The starting design is a 112-residue nanobody that rests against a largely helical surface of its target, a bacterial response regulatory domain-containing protein. All structures and binding outcomes here are computed, not measured.

Target: MSDMNMLNGKKVLAVDDEPDILAALVELLDMCEVVTASTFEEANELLISHDFDIAILDIMGVDGYGLLEIANRKSVPAVMLTAHAFTADNLVRTIKEGAYGYIPKEEITEIAAYLIDALNAQQKGENPWNAWQERLPSSYFERRWGAAWQDQDRDFWEQFKAGLKSRRTGKKKGPN

Starting binder: EVQLVESGGGLVQAGGSLRLSCVASGINLNLFLNAWYRQPPGNERDWVATIGYKGTDYADSVKGRFTVSRDNAKNTLYLQMNSLEPEDTATYYCWDGFNSIWGQGTLVTVSS

Predicted complex (target, then binder):
Amino acid sequence: MSDMNMLNGKKVLAVDDEPDILAALVELLDMCEVVTASTFEEANELLISHDFDIAILDIMGVDGYGLLEIANRKSVPAVMLTAHAFTADNLVRTIKEGAYGYIPKEEITEIAAYLIDALNAQQKGENPWNAWQERLPSSYFERRWGAAWQDQDRDFWEQFKAGLKSRRTGKKKGPN
Amino acid sequence: EVQLVESGGGLVQAGGSLRLSCVASGINLNLFLNAWYRQPPGNERDWVATIGYKGTDYADSVKGRFTVSRDNAKNTLYLQMNSLEPEDTATYYCWDGFNSIWGQGTLVTVSS
């Protein structure tokens, strides 16, 4: 279990077009400074004009991949929190496009733990998918998407697994 | 182990060209999002260019002058920089979005 002190005072952008999801995130992250947005345009403006430590992005309804691209340009780690786009294709895309996590909305009560993992990975220069895979192992997806769910993307999954086992020697140094 | 190593920086006159390289080991770059950033002396790091499976994108300040590319056979990310200006002076960093790692940087100095 990660150190909850890491979240104290962190500035979090939460983007979802469902008001009850935003309300839940504000309650679950009461140790953070949570700023909410319900549209792509609102979230984009906030990302440009404010400094955030981390973002929580829904995929559908708010153009979550468009926001992920903006967050990456700003060096803001982002986790994807989704229900309607919880598919193998979206998992692969989320990983390929530089997110720090991919979380089903049924796991929303654990959101703080996922954020701690993402921030730890960023600070330590570690692959963010290591901790994520421990929470959502391949058996979780196998039960939902079938035993062959990785077959279409074998080369990708081989590289993914190799990246999980590798130690980093690159610089973690970023301006933020 | 996953590693990114930049090279190709140096001193160049304004109007000149330079090609930066970022050699990766431990991952296959062409499957993931990669980018170039730069940090001008005394300033914050700025995004320069991104390459992913959906294509390339550039900061407005470098469009038409810089080109990002990858050579899959050499597992190397490139930044071709043409028509260089003194404002392009910076330490240039490559970044891998899957592992969330940076290279050590390579310094580019553009003189008048």
């Amino acid at each position: 279990m990660s150190d909850m002190n890491m979240l104290n005072g962190k500035k979090v952008l939460a983007v979802d077009d469902e008001p009850d999801i935003l309300a839940a995130l504000v309650e679950l992250l009461d140790m953070c400074e949570v700023v909410t947005a319900s549209t792509f345009e609102e979230a984009n403006e906030l990302l440009i004009s404010h400094d955030f430590d981390i973002a929580i992005l829904d995929i559908m309804g708010v153009d979550g991949y468009g926001l992920l691209e903006i967050a990456n340009r700003k060096s803001v780690p982002a986790v994807m929190l989704t229900a309607h786009a919880f598919t193998a294709d979206n998992l692969v895309r989320t990983i390929k496009e530089g997110a720090y996590g991919y979380i089903p909305k049924e796991e929303i009560t654990e959101i703080a733990a996922y954020l701690i993992d993402a921030l730890n990975a960023q600070q330590k220069g570690e692959n963010p998918w290591n901790a994520w895979q421990e929470r959502l192992p391949s058996s979780y997806f196998e039960r939902r998407w079938g035993a062959a769910w990785q077959d279409q993307d074998r080369d990708f999954w081989e590289q993914f697994k190799a990246g999980l086992k590798s130690r980093r020697t690159g610089k973690k140094k970023g301006p933020n | 182990e996953v590693q990114l190593v930049e090279s190709g920086g140096g001193l160049v006159q304004a109007g000149g060209s330079l090609r930066l390289s970022c050699v990766a080991s431990g991952i296959n770059l062409n499957l993931f999002l990669n980018a170039w950033y730069r940090q001008p002396p005394g300033n914050e790091r700025d995004w320069v260019a991104t390459i992913g499976y959906k294509g390339t994108d550039y900061a407005d300040s470098v469009k038409g002058r810089f080109t990002v590319s990858r050579d899959n056979a050499k597992n190397t990310l490139y930044l071709q920089m043409n028509s260089l200006e003194p404002e392009d002076t910076a330490t240039y960093y490559c970044w891998d979005g899957f592992n969330s790692i940076w290279g050590q940087g390579t310094l580019v100095t553009v003189s008048s």

Numbering runs sequentially along each chain, not by an antibody scheme. In the binder's CDR1 loop, Asn28, Leu31 and Phe32 gather around target Gln159, while Leu33 forms a backbone hydrogen bond with target Lys96. In CDR2, Tyr53 lies against target Arg93, Lys96 and Glu97. In CDR3, Phe98 nestles among target Ile95, Asn127, Trp129, Phe160 and Gly163. Each trial is compared with the baseline, the best design so far.

## Trial 1: L31K and Y53R

With L31K and Y53R, predicted affinity is much lower. Binder Leu31 had rested on target Gln159, and binder Tyr53 beside target Arg93 and Lys96. Added positive charge may suit this partly basic surface poorly, but the variant has no reliable pose to confirm it.

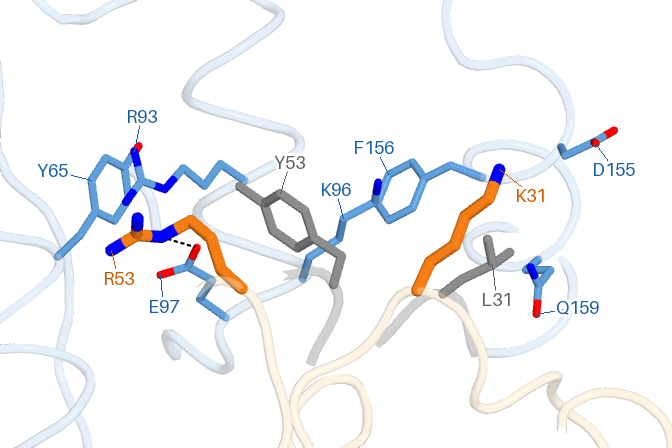
Y53R and L31K near target Arg93, Lys96, Glu97 and Gln159, with old side chains gray, new ones orange and target residues blue. These views use one predicted model apiece and draw its polar contacts as dashes; the discussion ignores those that don't recur across predictions.

## Trial 2: G26R and N28Y

The swaps G26R and N28Y are strongly disfavored by the calculation. Binder Gly26 had grazed target Ser166, and binder Asn28 had hydrogen-bonded through its backbone to target Gln159. Neither larger replacement finds a lasting partner, and framework contacts with target Lys171 and Pro175 disappear, suggesting that the binder shifts.

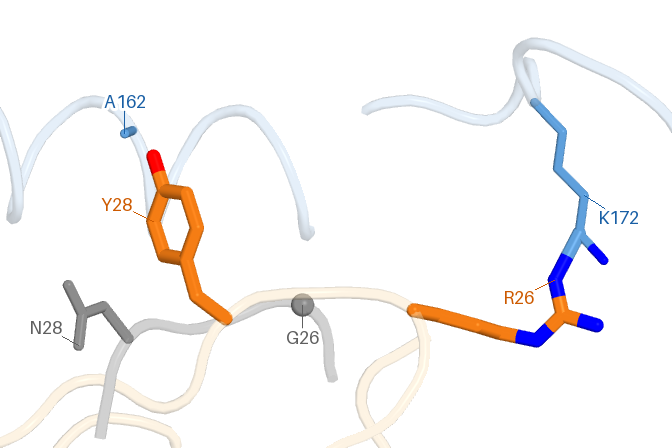
N28Y and G26R with target Ala162 and Lys172, the old binder laid onto the new pose.

## Trial 3: F32V and S100Y

Combining F32V with S100Y lowers predicted affinity sharply. Valine removes the binder ring that met target Phe156 and Gln159, while tyrosine replaces a small serine that hydrogen-bonded to target Tyr100. Lost packing or crowding could be responsible, but the variant cannot be placed with confidence.

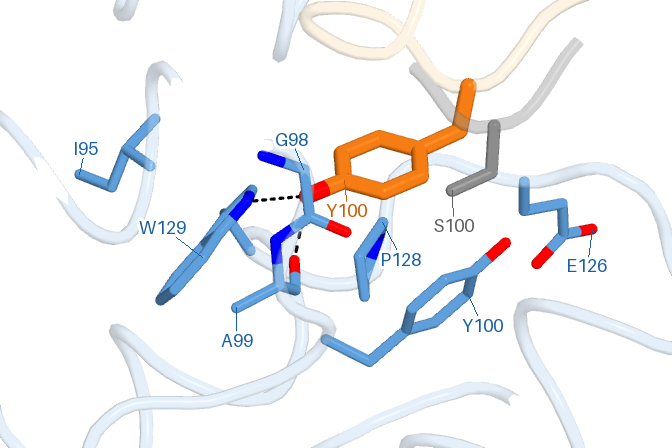
S100Y near target Gly98, Ala99, Tyr100 and Pro128.

## Trial 4: G26P and N99L

For G26P with N99L, predicted affinity is lower. Binder Pro26 makes no stable contact. Binder Leu99 touches target Asn127 and Gly163, but its hydrocarbon side chain cannot keep asparagine's hydrogen bond to the former. The backbone bond between binder Trp102 and target Lys171 also goes.

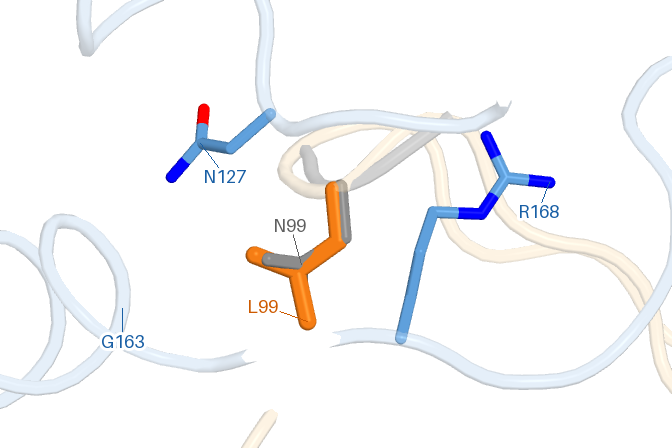
N99L beside target Asn127, Gly163 and Arg168.

## Trial 5: F98Y and I101L

The pair F98Y and I101L is favored by the calculation and becomes the baseline. Binder Tyr98 keeps phenylalanine's packing and adds hydrogen bonds to target Asn127 and the backbone of target Phe160. A ring tipped with a hydroxyl plausibly suits this nonpolar pocket with polar edges. Binder Leu101 only brushes target Arg168, where isoleucine had packed. The trial does not separate the two swaps.

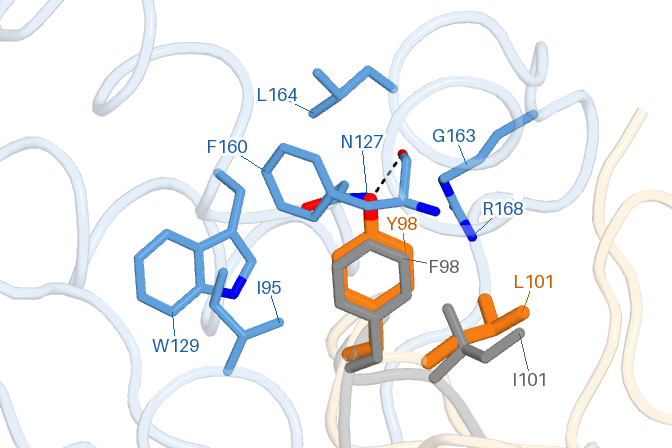
F98Y and I101L among target Ile95, Asn127, Trp129, Phe160 and Arg168.

## Trial 6: K54R and S100K

Adding K54R and S100K gives higher predicted affinity, and both are carried forward. Binder Arg54 keeps the baseline's salt bridge to target Glu69, adds one to Glu97 and leans on Tyr65, though the target's positive Arg93 remains close. Binder Lys100 trades serine's hydrogen bond to target Tyr100 for bonds to the backbone of target Gly98 and Ala99, and lies along target Tyr100 and Pro128. Lysine seems suited here, offering carbons for packing and an amine for backbone carbonyls.

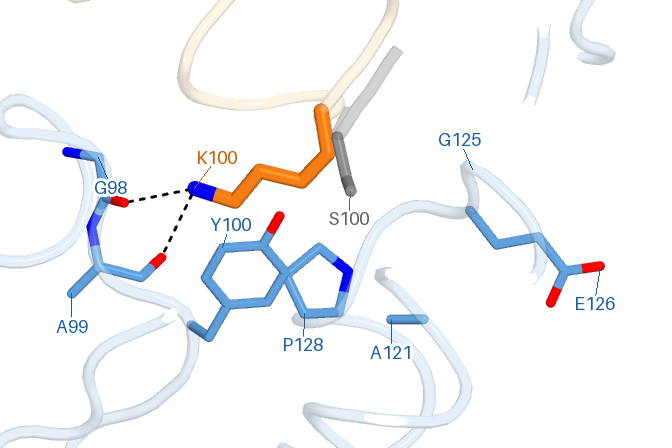
S100K with target Gly98, Ala99, Tyr100 and Pro128.

## Trial 7: W95F and G97I

After W95F and G97I, predicted affinity is far lower. Binder Phe95 loses tryptophan's light touch on target Asn72. Binder Ile97 presses on target Gly98, which glycine only skimmed, and binder Lys100 loses its bond to target Ala99. The added bulk may displace CDR3.

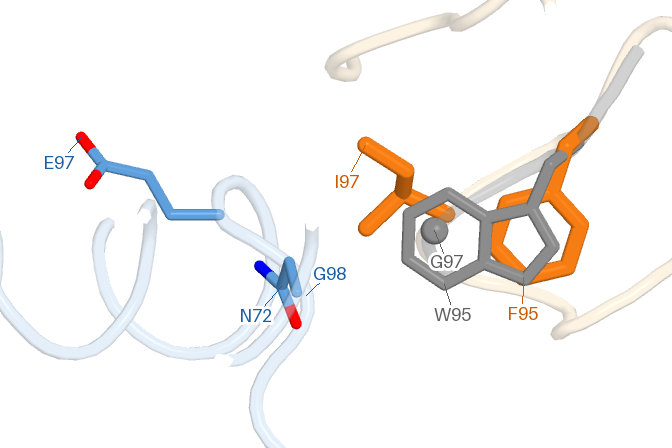
G97I and W95F near target Asn72, Glu97 and Gly98.

## Trial 8: L33I and G97V

Together, L33I and G97V are heavily disfavored by the calculation. Binder Ile33 still meets target Glu97, as Val97 of the binder now does, but loses the backbone bond to target Lys96. Binder Tyr98 also loses packing against target Asn127 and Trp129. Again, a side chain replacing the glycine may disturb its neighbors.

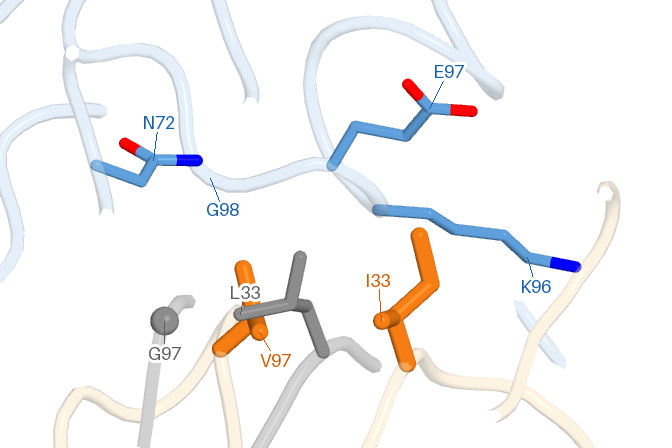
L33I and G97V beside target Asn72, Lys96, Glu97 and Gly98.

## Trial 9: R54K and Y98F

The reversions R54K and Y98F leave predicted affinity about unchanged, and the baseline stays. Binder position 54 loses its salt bridges, and position 98 loses its hydrogen bonds while keeping its ring contacts. Those polar bonds may matter less than they appear to: the remaining swaps, I101L and S100K, together seem enough to sustain the earlier gains.

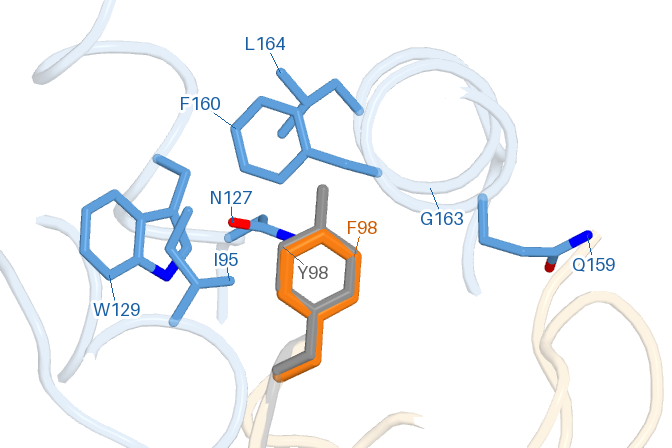
Y98F among target Ile95, Asn127, Trp129, Phe160 and Gly163.

## Trial 10: L31F and G97K

With L31F and G97K, predicted affinity falls far below the baseline's. Phenylalanine enlarges the binder residue resting on target Gln159, and lysine puts a long, charged chain where glycine approached target Gly98. Crowding is plausible, but no dependable pose emerges.

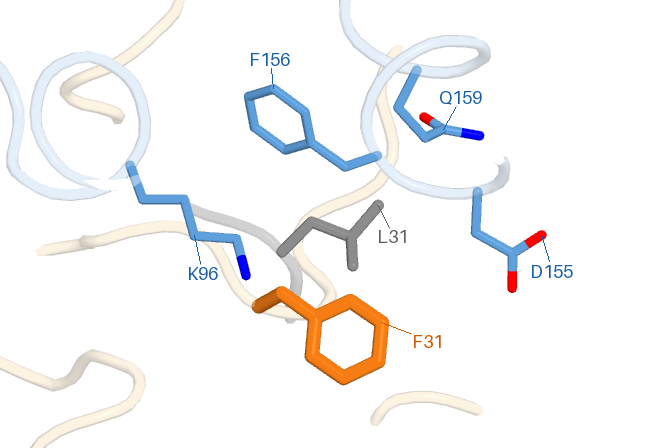
L31F near target Phe156 and Gln159, the variant laid onto the earlier design's pose.

## Trial 11: F32G and L33N

Swapping in F32G and L33N makes predicted affinity much lower. Binder Asn33 preserves leucine's contacts with target Lys96 and Glu97, whereas binder Gly32 gives up the packing on target Phe156 and Gln159. The missing ring is the likelier cause, though its effect is not isolated.

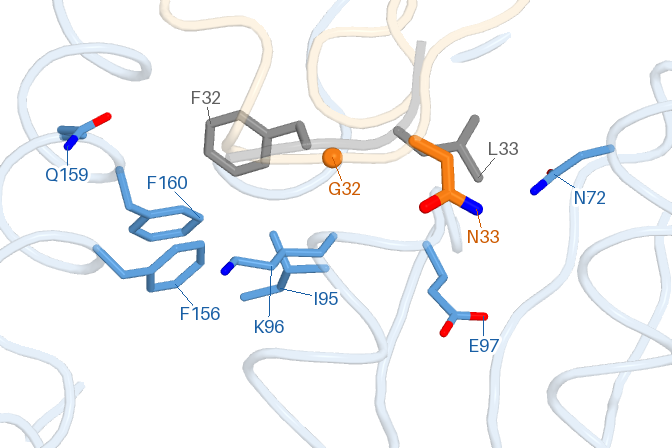
L33N and F32G with target Lys96, Glu97, Phe156 and Gln159.

## Trial 12: L33K and L101D

The combination of L33K and L101D is strongly disfavored by the calculation. Binder Lys33 retains the contacts with target Lys96 and Glu97, and binder Asp101 loses only glancing ones with target Arg168 and Lys171. The contacts do not explain so large a drop.

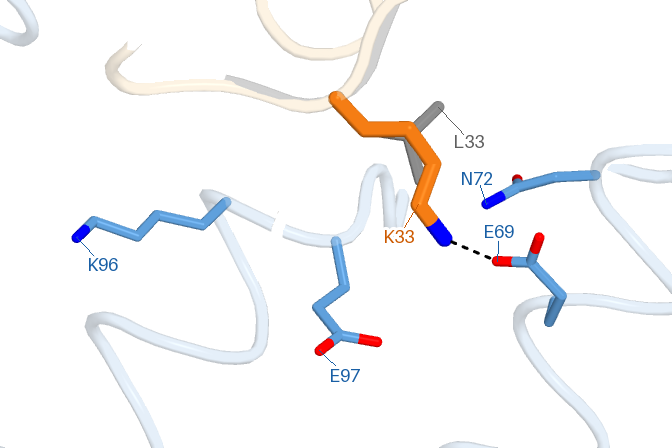
L33K near target Glu69, Asn72, Lys96 and Glu97.

## Trial 13: I27P and F32P

Introducing I27P and F32P yields far lower predicted affinity. Binder Ile27 had scarcely reached target Gln159, but binder Phe32 had packed against it and target Phe156. Prolines restrict the backbone and may distort CDR1, although no trustworthy pose is available to check.

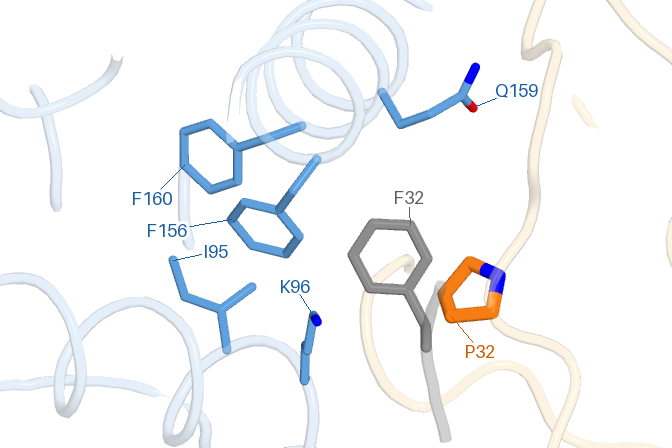
F32P near target Phe156 and Gln159, the variant laid onto the earlier design's pose.

## Trial 14: L33K and N99D

When L33K is paired with N99D, predicted affinity is much lower. Binder Lys33 gains salt bridges to target Glu69 and Glu97, while binder Arg54 loses its bridge to that same Glu69. Binder Asp99 keeps the hydrogen bond to target Asn127 and adds a backbone bond to target Arg168. Perhaps the positive side chains compete, or the new bonds fail to repay the cost of stripping water from charges.

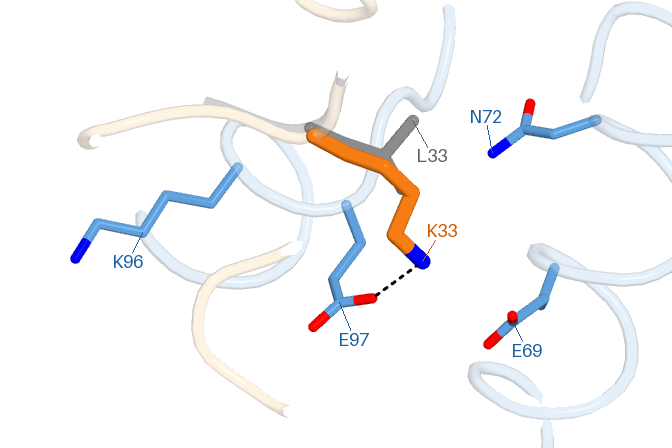
L33K with target Glu69, Asn72, Lys96 and Glu97.

## Trial 15: L33V and N99S

The swaps L33V and N99S are favored by the calculation, and both are kept. Binder Val33 holds the backbone bond to target Lys96 and the packing on target Glu97, while binder Ser99 gives up the hydrogen bond to target Asn127. Binder Tyr37 gains contact with target Arg73, and binder Arg54 loses its bridge to target Glu97. Smaller side chains may let the loops settle, but the contacts offer no clear explanation.

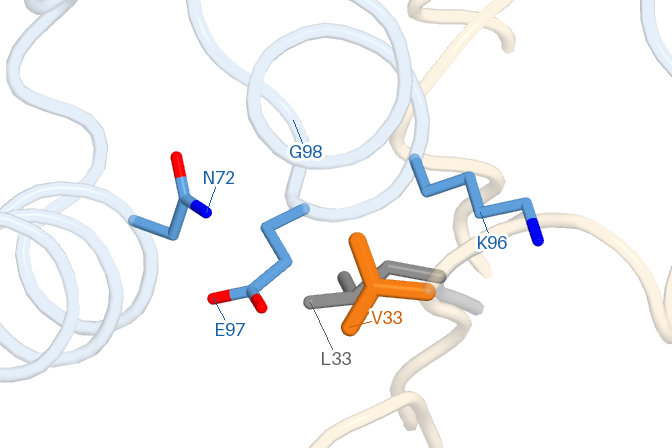
L33V beside target Asn72, Lys96, Glu97 and Gly98.

## The final design

The best design comes from trial 15 and carries L33V, K54R, F98Y, N99S, S100K and I101L. Its predicted affinity is far higher than the starting design's, and its interface is modelled with confidence.

Final binder: EVQLVESGGGLVQAGGSLRLSCVASGINLNLFVNAWYRQPPGNERDWVATIGYRGTDYADSVKGRFTVSRDNAKNTLYLQMNSLEPEDTATYYCWDGYSKLWGQGTLVTVSS

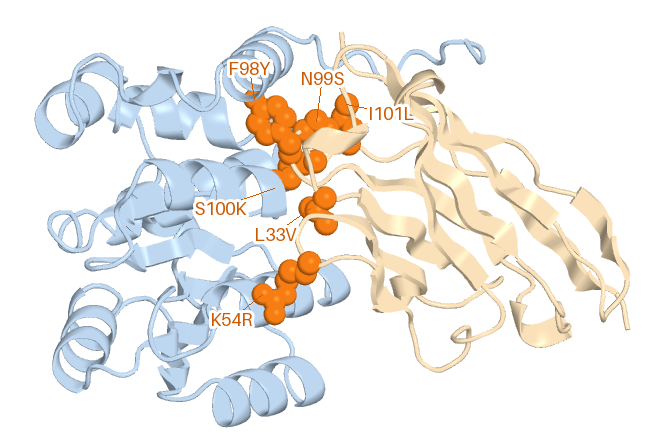
The final complex, with the target pale blue, the binder pale orange and side chains that differ from the start as orange spheres.

## What this target wants

The predictions favor aromatic rings at binder position 32, against target Phe156 and Gln159, and at binder position 98, where tyrosine or phenylalanine fits beside target Trp129 and Phe160. They favor designs with lysine at binder position 100, reaching the target backbone, alongside leucine at 101. The best design also combines a compact valine at 33, whose backbone bonds to target Lys96, with a small serine at 99. It keeps Tyr53 against target Arg93 and Glu97, while the salt bridges of binder Arg54 appear optional.

The calculation disfavors every variant that replaces binder Gly97 or Phe32, puts proline in CDR1, or adds positive charge to that loop, although paired swaps leave individual blame uncertain. An extra hydrogen bond or salt bridge alone is a poor guide to predicted affinity on this surface.